A methionine flanked by a phenylalanine and a glutamate marks a strand of LptC, the periplasmic protein of the LPS export ABC transporter, here from a Moraxellaceae bacterium. A nanobody is set against that strand and the nearby helix and loop. All structures and binding outcomes here are computer predictions, not measurements.

The target is: MDSRNILSVAGVLLVLGGVGYYWGLGHPQPLRTATEETRRPDYEAGNILFMESGKDGKLSRRLEAPSLRHFSSPDDQAEIDNPVMRLYADGREAWKLQAARGLSLQGSKEIRLEGGVIAERRDPEAVPLRFTTPSLTSWPDEERLQSTSGIHLVSPQGEISGQTLQASLRTSTVEINQNVTGTYAPARH

The starting nanobody, our first lead, is: QVQLVESGGGLVQAGGSLKVSCAASGRSFSTYFMAWFRQAPGKEREFVSGIDTDGSTYYADSVKGRFTISRDNTKNTVSLQMDSLKPEDTAVYYCAAGFRLRTGSGLAVRILYWGQGTQVTVSS

The two are predicted to dock like this:
């Protein structure tokens, strides 16, 4: 019973971790040849908004960032500062995810969120949930997420900590391993 | 690369109409997905309407049937005709330019350029 809630959270996190897939799509084509000595972006943009709606016309995903830099060399890479991602269900905000930095590597084969990742369930009809980790890596083609830098999950009913998290959308599994603790949060008046 | 300047905002009574326009400067206006967003105080900037390079139009559910977007690639302008205005339409309206990322299904856009915004106020 309790594992169903954890699996639902991981499924949402896998969807959120796929946001980096959109970082490389539809960018302008003013290409700029980088020099061998310095790594220079081939384009930059500020106040980035990515928005997606479903077939029903309702908002499903939103990504905002103050800046983005794209590099075509050596591998198709992108850097996003302070990304804020929102996932909507039925037009209502369901999840908010933020990090200090986002990296798209090898043409989005690997997406990395760094500098403190926070994911929060925002649906007022659902139990509040807060997930944190220093960094999170996604492989969108493999539908896989991983953190090896420690994870912490907090809800009104308790906390779970571990050193590693692995999640697969293909198998609908979430594993939290190494130094796994469930801590009991004291009731507060 | 692209500069966007809105005009036409103002105060109007509920049930009234208003047209906002956006003049674009810079290269390749005809290659952008053009859109209007709006932001009310304390809320995030939300999609209102968009028009793609092929003339296909998109509307948020809250404005469908009341608002009409159009573009003129010879004048590098995009306009939004707003009819049957309601107090909840009160916001700063922003012109935006970017790219549509998907075809054939729901709308996915990446916005790269923003105007300064024009205030629209609808009194009851």
């Amino acid at each position: 019973m309790d594992s169903r809630n954890i699996l639902s959270v991981a499924g949402v996190l896998l969807v959120l971790g796929g946001v980096g897939y959109y970082w490389g799509l539809g960018h302008p084509q003013p290409l700029r040849t980088a020099t061998e000595e310095t790594r220079r972006p081939d384009y930059e943009a500020g106040n980035i908004l990515f928005m997606e709606s479903g077939k029903d016309g309702k908002l499903s995903r939103r990504l905002e960032a103050p800046s983005l830099r794209h590099f075509s060399s050596p591998d198709d890479q992108a850097e996003i500062d302070n990304p804020v991602m929102r996932l909507y269900a039925d037009g209502r905000e369901a999840w908010k995810l933020q990090a200090a930095r986002g990296l798209s590597l090898q043409g989005s084969k690997e997406i990395r969120l760094e500098g403190g990742v926070i994911a929060e369930r925002r649906d007022p009809e659902a139990v509040p949930l807060r997930f944190t980790t220093p960094s999170l890596t996604s492989w969108p083609d493999e539908e896989r997420l991983q953190s090896t830098s420690g994870i912490h999950l907090v809800s009104p009913q308790g906390e779970i900590s571990g050193q590693t998290l692995q999640a697969s959308l293909r198998t609908s599994t979430v594993e939290i391993n190494q130094n796994v603790t469930g801590t009991y949060a004291p009731a507060r008046h | 690369q692209v500069q966007l300047v809105e005009s036409g905002g103002g105060l109007v009574q509920a049930g009234g109409s208003l047209k906002v326009s956006c003049a674009a400067s810079g290269r390749s206006f005809s290659t952008y997905f053009m859109a209007w967003f709006r932001q009310a105080p304390g809320k995030e900037r939300e999609f209102v309407s968009g028009i793609d390079t092929d003339g296909s139009t998109y509307y948020a559910d809250s404005v469908k049937g009341r608002f009409t977007i159009s573009r003129d690639n010879t004048k590098n302008t995009v306009s939004l005709q707003m009819d049957s205005l309601k107090p909840e339409d009160t916001a700063v309206y922003y012109c935006a330019a970017g790219f549509r990322l998907r075809t054939g299904s729901g709308l996915a856009v990446r916005i790269l350029y923003w105007g300064q915004g024009t205030q629209v106020t609808v009194s009851s």

Numbering runs sequentially along each chain, not by an antibody scheme. Substitutions are always in the binder, and in CDR3 unless noted.

Q: Binder F99 rests against target H27. With F99R, how would the design fare against the current lead?

A: Likely worse. No reliable pose emerges, so contacts cannot explain the loss, though a flexible cation may be a poor stand-in for a ring.

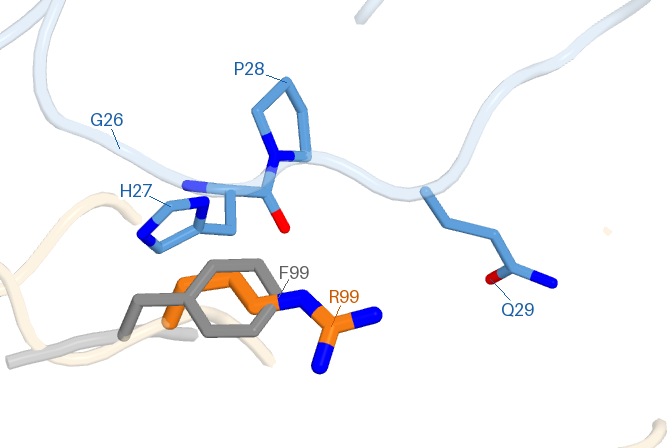
F99R near target H27 and P28, with the old side chain gray, the new one orange and target residues blue. Here and below, any dashes link polar atoms that lie close in one sampled model; only those that persist from model to model count as bonds in the text.

Q: Binder G104 makes no consistent contact. Could G104N weaken the interaction?

A: Unlikely; it should strengthen it, and this becomes the current lead. The asparagine only grazes target K55, but target E52 trades a salt bridge with binder R102 for hydrogen bonds with binder T103 and S105. Replacing the flexible glycine may help by reshaping the loop.

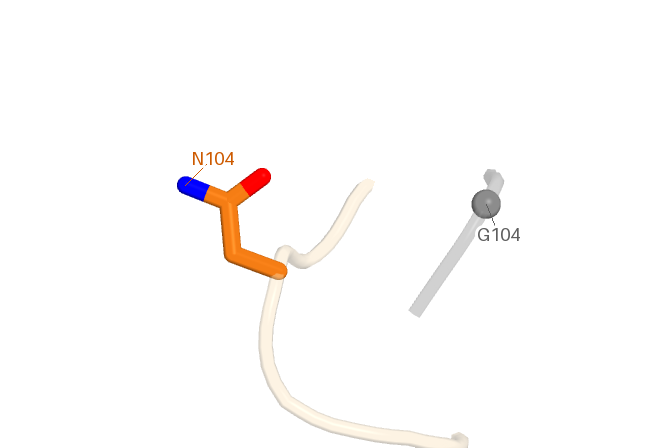
G104N, with the old binder overlaid on the new pose and no target residue near enough to draw.

Q: Binder L101 nestles against target Y22, L25 and F50. Is L101R an improvement?

A: No, it is a predicted step backward. There is no trustworthy pose to inspect, but a charge probably suits this greasy patch poorly.

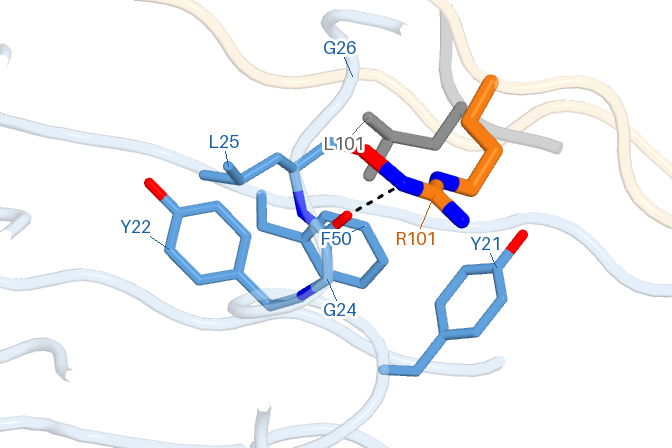
L101R beside target Y22, L25 and F50.

Q: Binder R110 lies against target Y43 and hydrogen-bonds to it. If we swap in R110I, does the hold change?

A: Yes, it is predicted to improve, and R110I joins the current lead. Isoleucine lightly touches target V19, L49 and F50, nonpolar neighbours that plausibly prefer it to a charge. Binder E44 also loses both a hydrogen bond to target Y88 and an unfavorable approach to target E93.

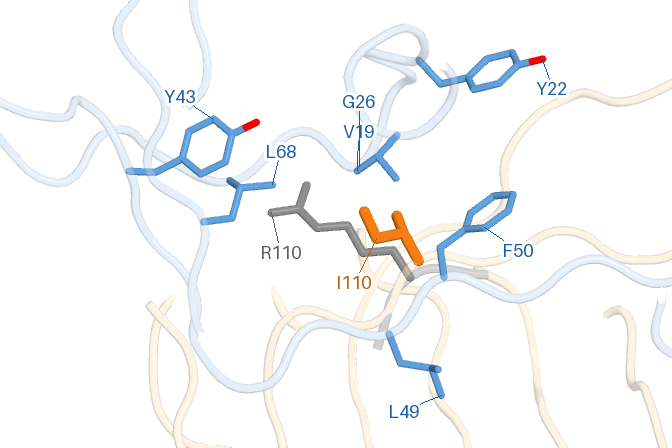
R110I among target V19, Y43, L49 and F50.

Q: Binder Y32, in CDR1, brushes target P28, while binder S105 contacts target G54 and hydrogen-bonds to E52 and the S53 backbone. How would Y32I with S105L fare?

A: Likely worse. I32 finds no lasting contact, and L105 merely skims target E52, S53 and K55. The lost hydrogen bonds may matter, but neither substitution can be blamed alone.

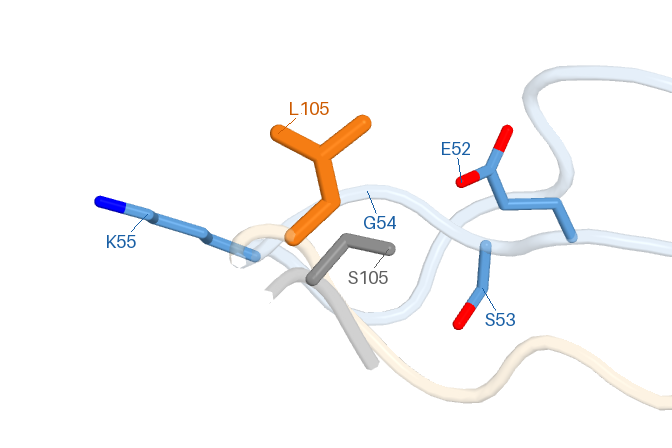
S105L beside target E52, S53, G54 and K55.

Q: Binder L107 hydrogen-bonds through its backbone to target S53, and binder Y113 has no regular partner. Could L107F with Y113S weaken binding?

A: Unlikely; the pair should strengthen it, and both enter the current lead. F107 keeps the backbone pairing and lays its ring over target G54 and K55, while S113 stays out of contact.

The pose shifts. In the binder's framework, F47 meets target G57 and pairs with its backbone, E44 trades its salt bridge with target R62 for contact with Y88, and F37 leaves target L49. A flat ring may suit the exposed backbone at a glycine, though the credit belongs to the pair.

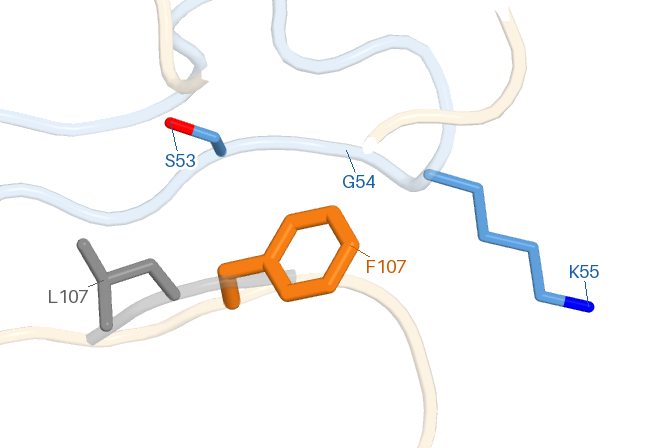
L107F against target S53, G54 and K55.

Q: Binder F107 now covers target G54 and K55. Is F107Y an improvement?

A: No, the prediction is a large step backward. The backbone bond to target S53 survives, but the ring contacts vanish. The pose slips toward its earlier arrangement, losing the framework contacts with target G57 and Y88. The added hydroxyl may be hard to accommodate here.

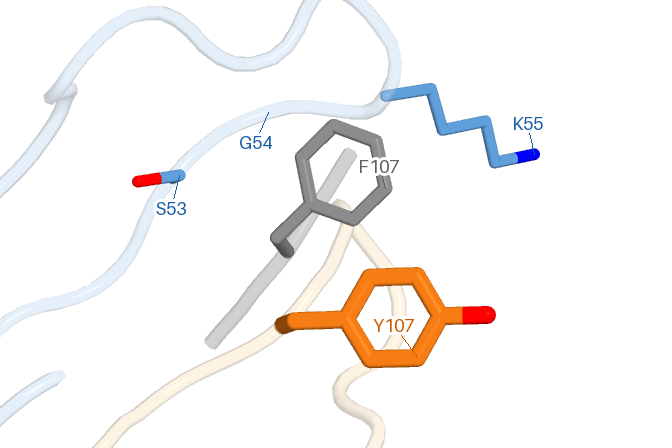
F107Y beside target S53, G54 and K55.

Q: Binder L101 touches target Y22 and F50, while binder I111 pairs with the backbone of target L49 and leans on L49 and M51. If we swap in L101T and I111Y, does the hold change?

A: Yes, it is expected to weaken greatly. T101 scarcely reaches target F50, Y111 loses target M51, and the pose slips again. Both changes reduce nonpolar contact, so either could be responsible.

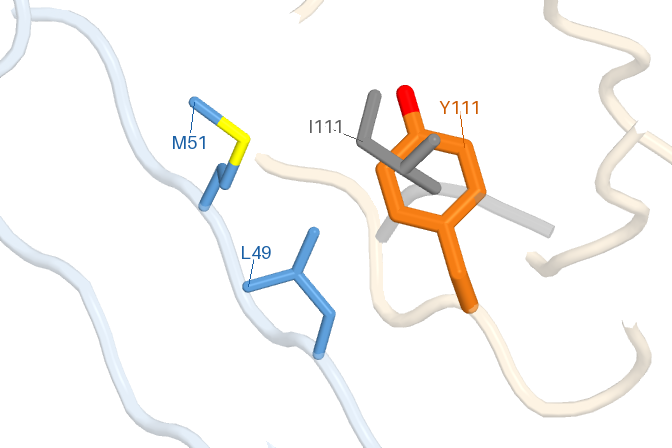
I111Y beside target L49 and M51.

Q: In the current lead, binder I110 sits against target Y22. How would I110M fare?

A: Likely on par, so the lead stays. Methionine reaches target W23 and I48 instead, apparently exchanging one hydrophobic contact for a comparable one.

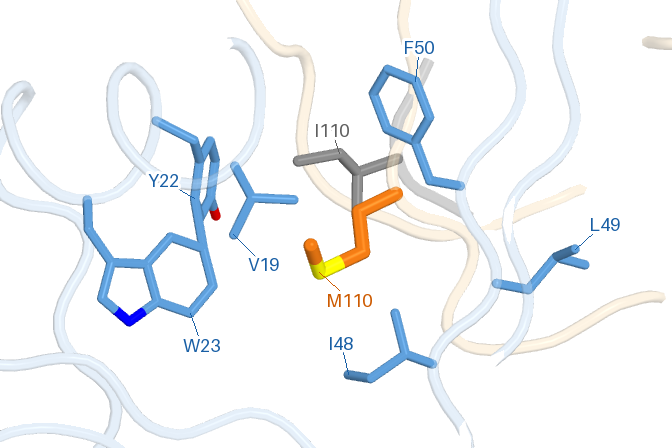
I110M among target Y22, W23 and I48.

Q: Could I110L, replacing that same isoleucine beside target Y22, weaken the interaction?

A: Unlikely; it should stay similar, and isoleucine remains. Leucine settles against target F50, while binder F99 loses target Y22. This position seems to value nonpolar character over exact shape.

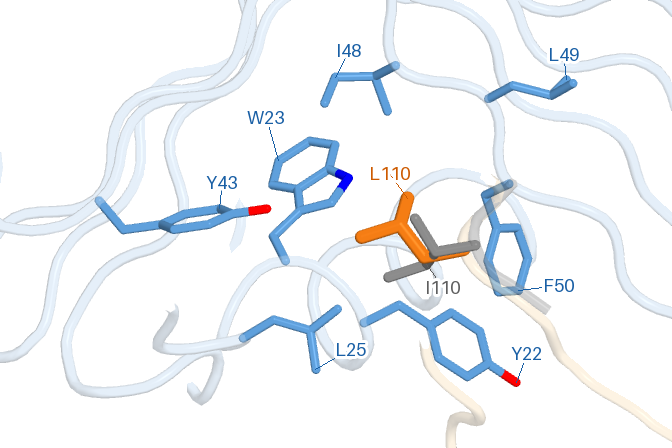
I110L near target Y22 and F50.

Q: Binder I111 lies across target L49 and M51. Is I111F an improvement?

A: No, it is predicted to be much worse. Like tyrosine, phenylalanine keeps target L49 but loses M51, and the pose slips away from target G57. A ring is probably too bulky here, even without a hydroxyl.

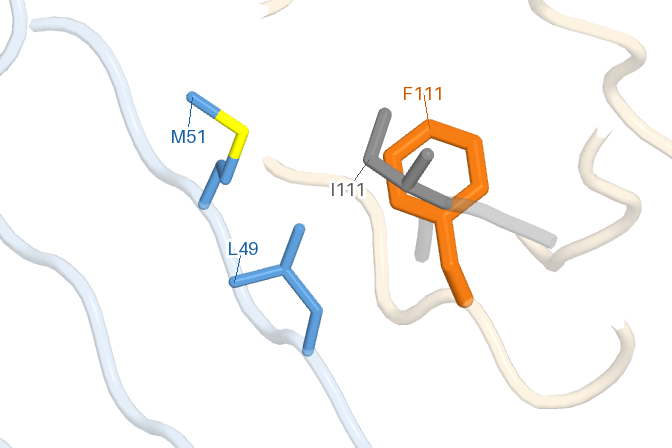
I111F beside target L49 and M51.

Q: If we swap in I111V at that same spot over target L49 and M51, does the hold change?

A: Not really; it is predicted to match the current lead, which stays. Valine also loses target M51, yet keeps L49 and the pose. The rings' trouble is therefore more likely their bulk than that lost contact.

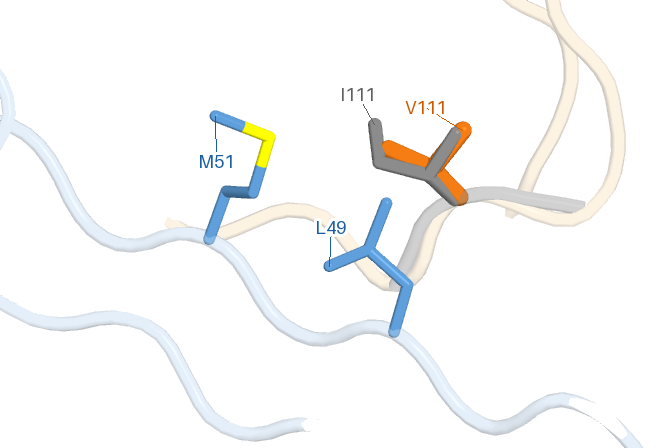
I111V beside target L49 and M51.

Q: Binder F107 lies over target G54 and K55, and binder L112 against target W23. How would F107Y with L112F fare?

A: Likely worse. F112 retains target W23, but Y107 again gives up G54 and K55 as the pose slips. Since F107Y alone is predicted to hurt, it is the likelier cause.

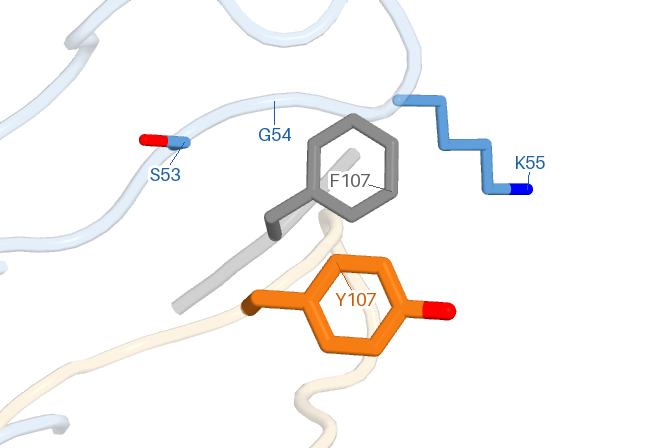
F107Y, from the paired design, near target S53, G54 and K55.

Q: Binder S105 now only brushes target S53 and K55. Could S105W weaken the interaction?

A: Unlikely; it should stay similar, leaving the lead unchanged. Tryptophan just skims target S53, G54 and K55, suggesting that in this pose the position has room to spare and little to grip.

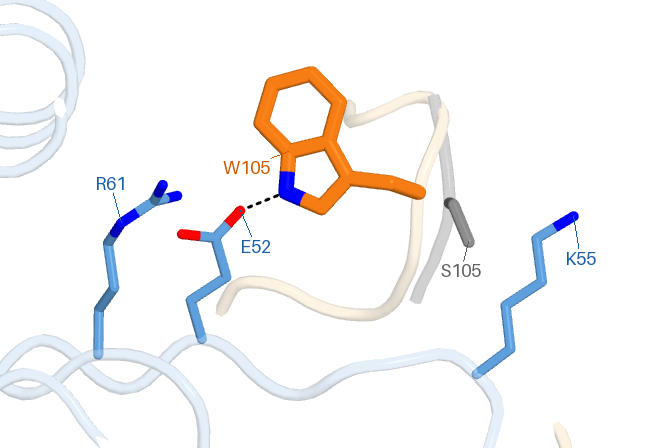
S105W near target E52, K55 and R61.

Q: With binder F107 on target G54 and K55, and binder L112 on target W23, is F107G with L112V an improvement?

A: No, a steep decline is predicted. V112 touches target W23 and A45, while G107 keeps only backbone bonds to target S53, and the pose slips. Losing the ring is a plausible cause, though neither substitution is tested alone.

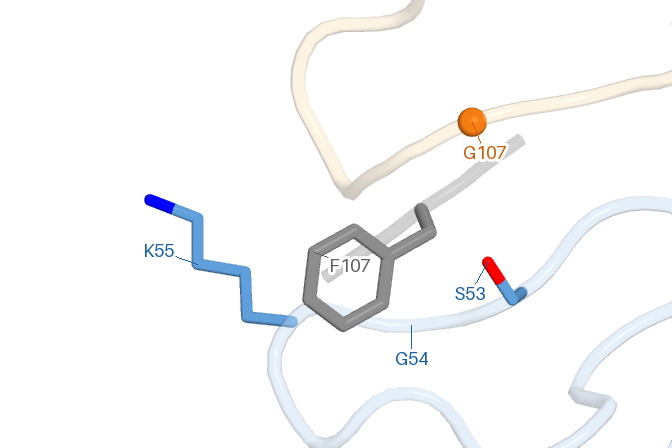
F107G beside target S53, G54 and K55.

Q: Binder L101 meets target Y22 and F50, and binder A108 meets target F50 and E52. If we swap in L101R and A108L, does the hold change?

A: Yes, it should loosen sharply. L108 keeps the same partners, but R101 abandons both aromatics and barely reaches target L25, and the pose slips. This fits the earlier L101R prediction, though the larger L108 may contribute.

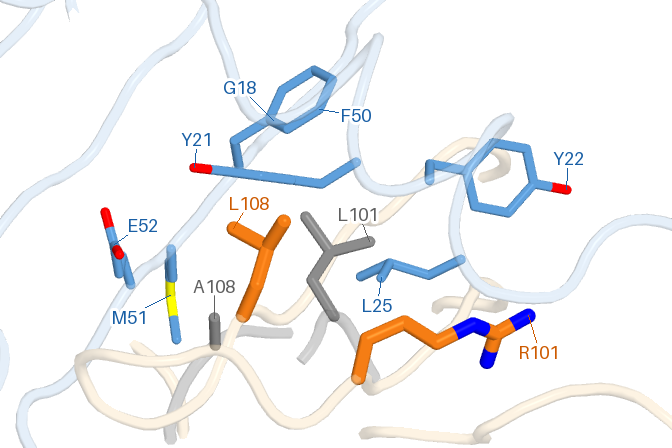
A108L and L101R near target Y22, L25, F50 and E52.

The best design carries G104N, L107F, R110I and Y113S. It is predicted to bind far better than the start, with moderate confidence in the modelled interface.

Its sequence is: QVQLVESGGGLVQAGGSLKVSCAASGRSFSTYFMAWFRQAPGKEREFVSGIDTDGSTYYADSVKGRFTISRDNTKNTVSLQMDSLKPEDTAVYYCAAGFRLRTNSGFAVIILSWGQGTQVTVSS

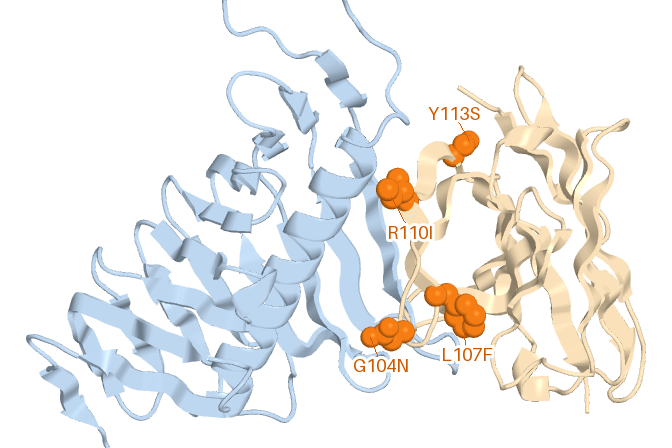
The final complex, with the target pale blue, the binder pale orange and side chains that differ from the start as orange spheres.

The predictions favor a binder that pairs with the target's strand, using the backbones of binder F107, V109 and I111 against target S53, M51 and L49. In the framework, binder F47 pairs with target G57 and D61 with target K55, while binder F37 and W114 cover target M51.

Among CDR3 side chains, they favor phenylalanine at 107 over target G54 and K55, compact isoleucine or valine at 111, and isoleucine, leucine or methionine at 110. The target's aromatic patch of Y22, W23 and F50 is also met by binder F99, L101 and L112. Asparagine is preferred to glycine at binder position 104, and 105 tolerates tryptophan without gain.

The predictions argue against arginine at binder positions 99, 101 and 110, rings at 111, and tyrosine or probably glycine at 107. Backbone pairing persists even in much poorer designs, so side-chain fit appears to decide which pose holds.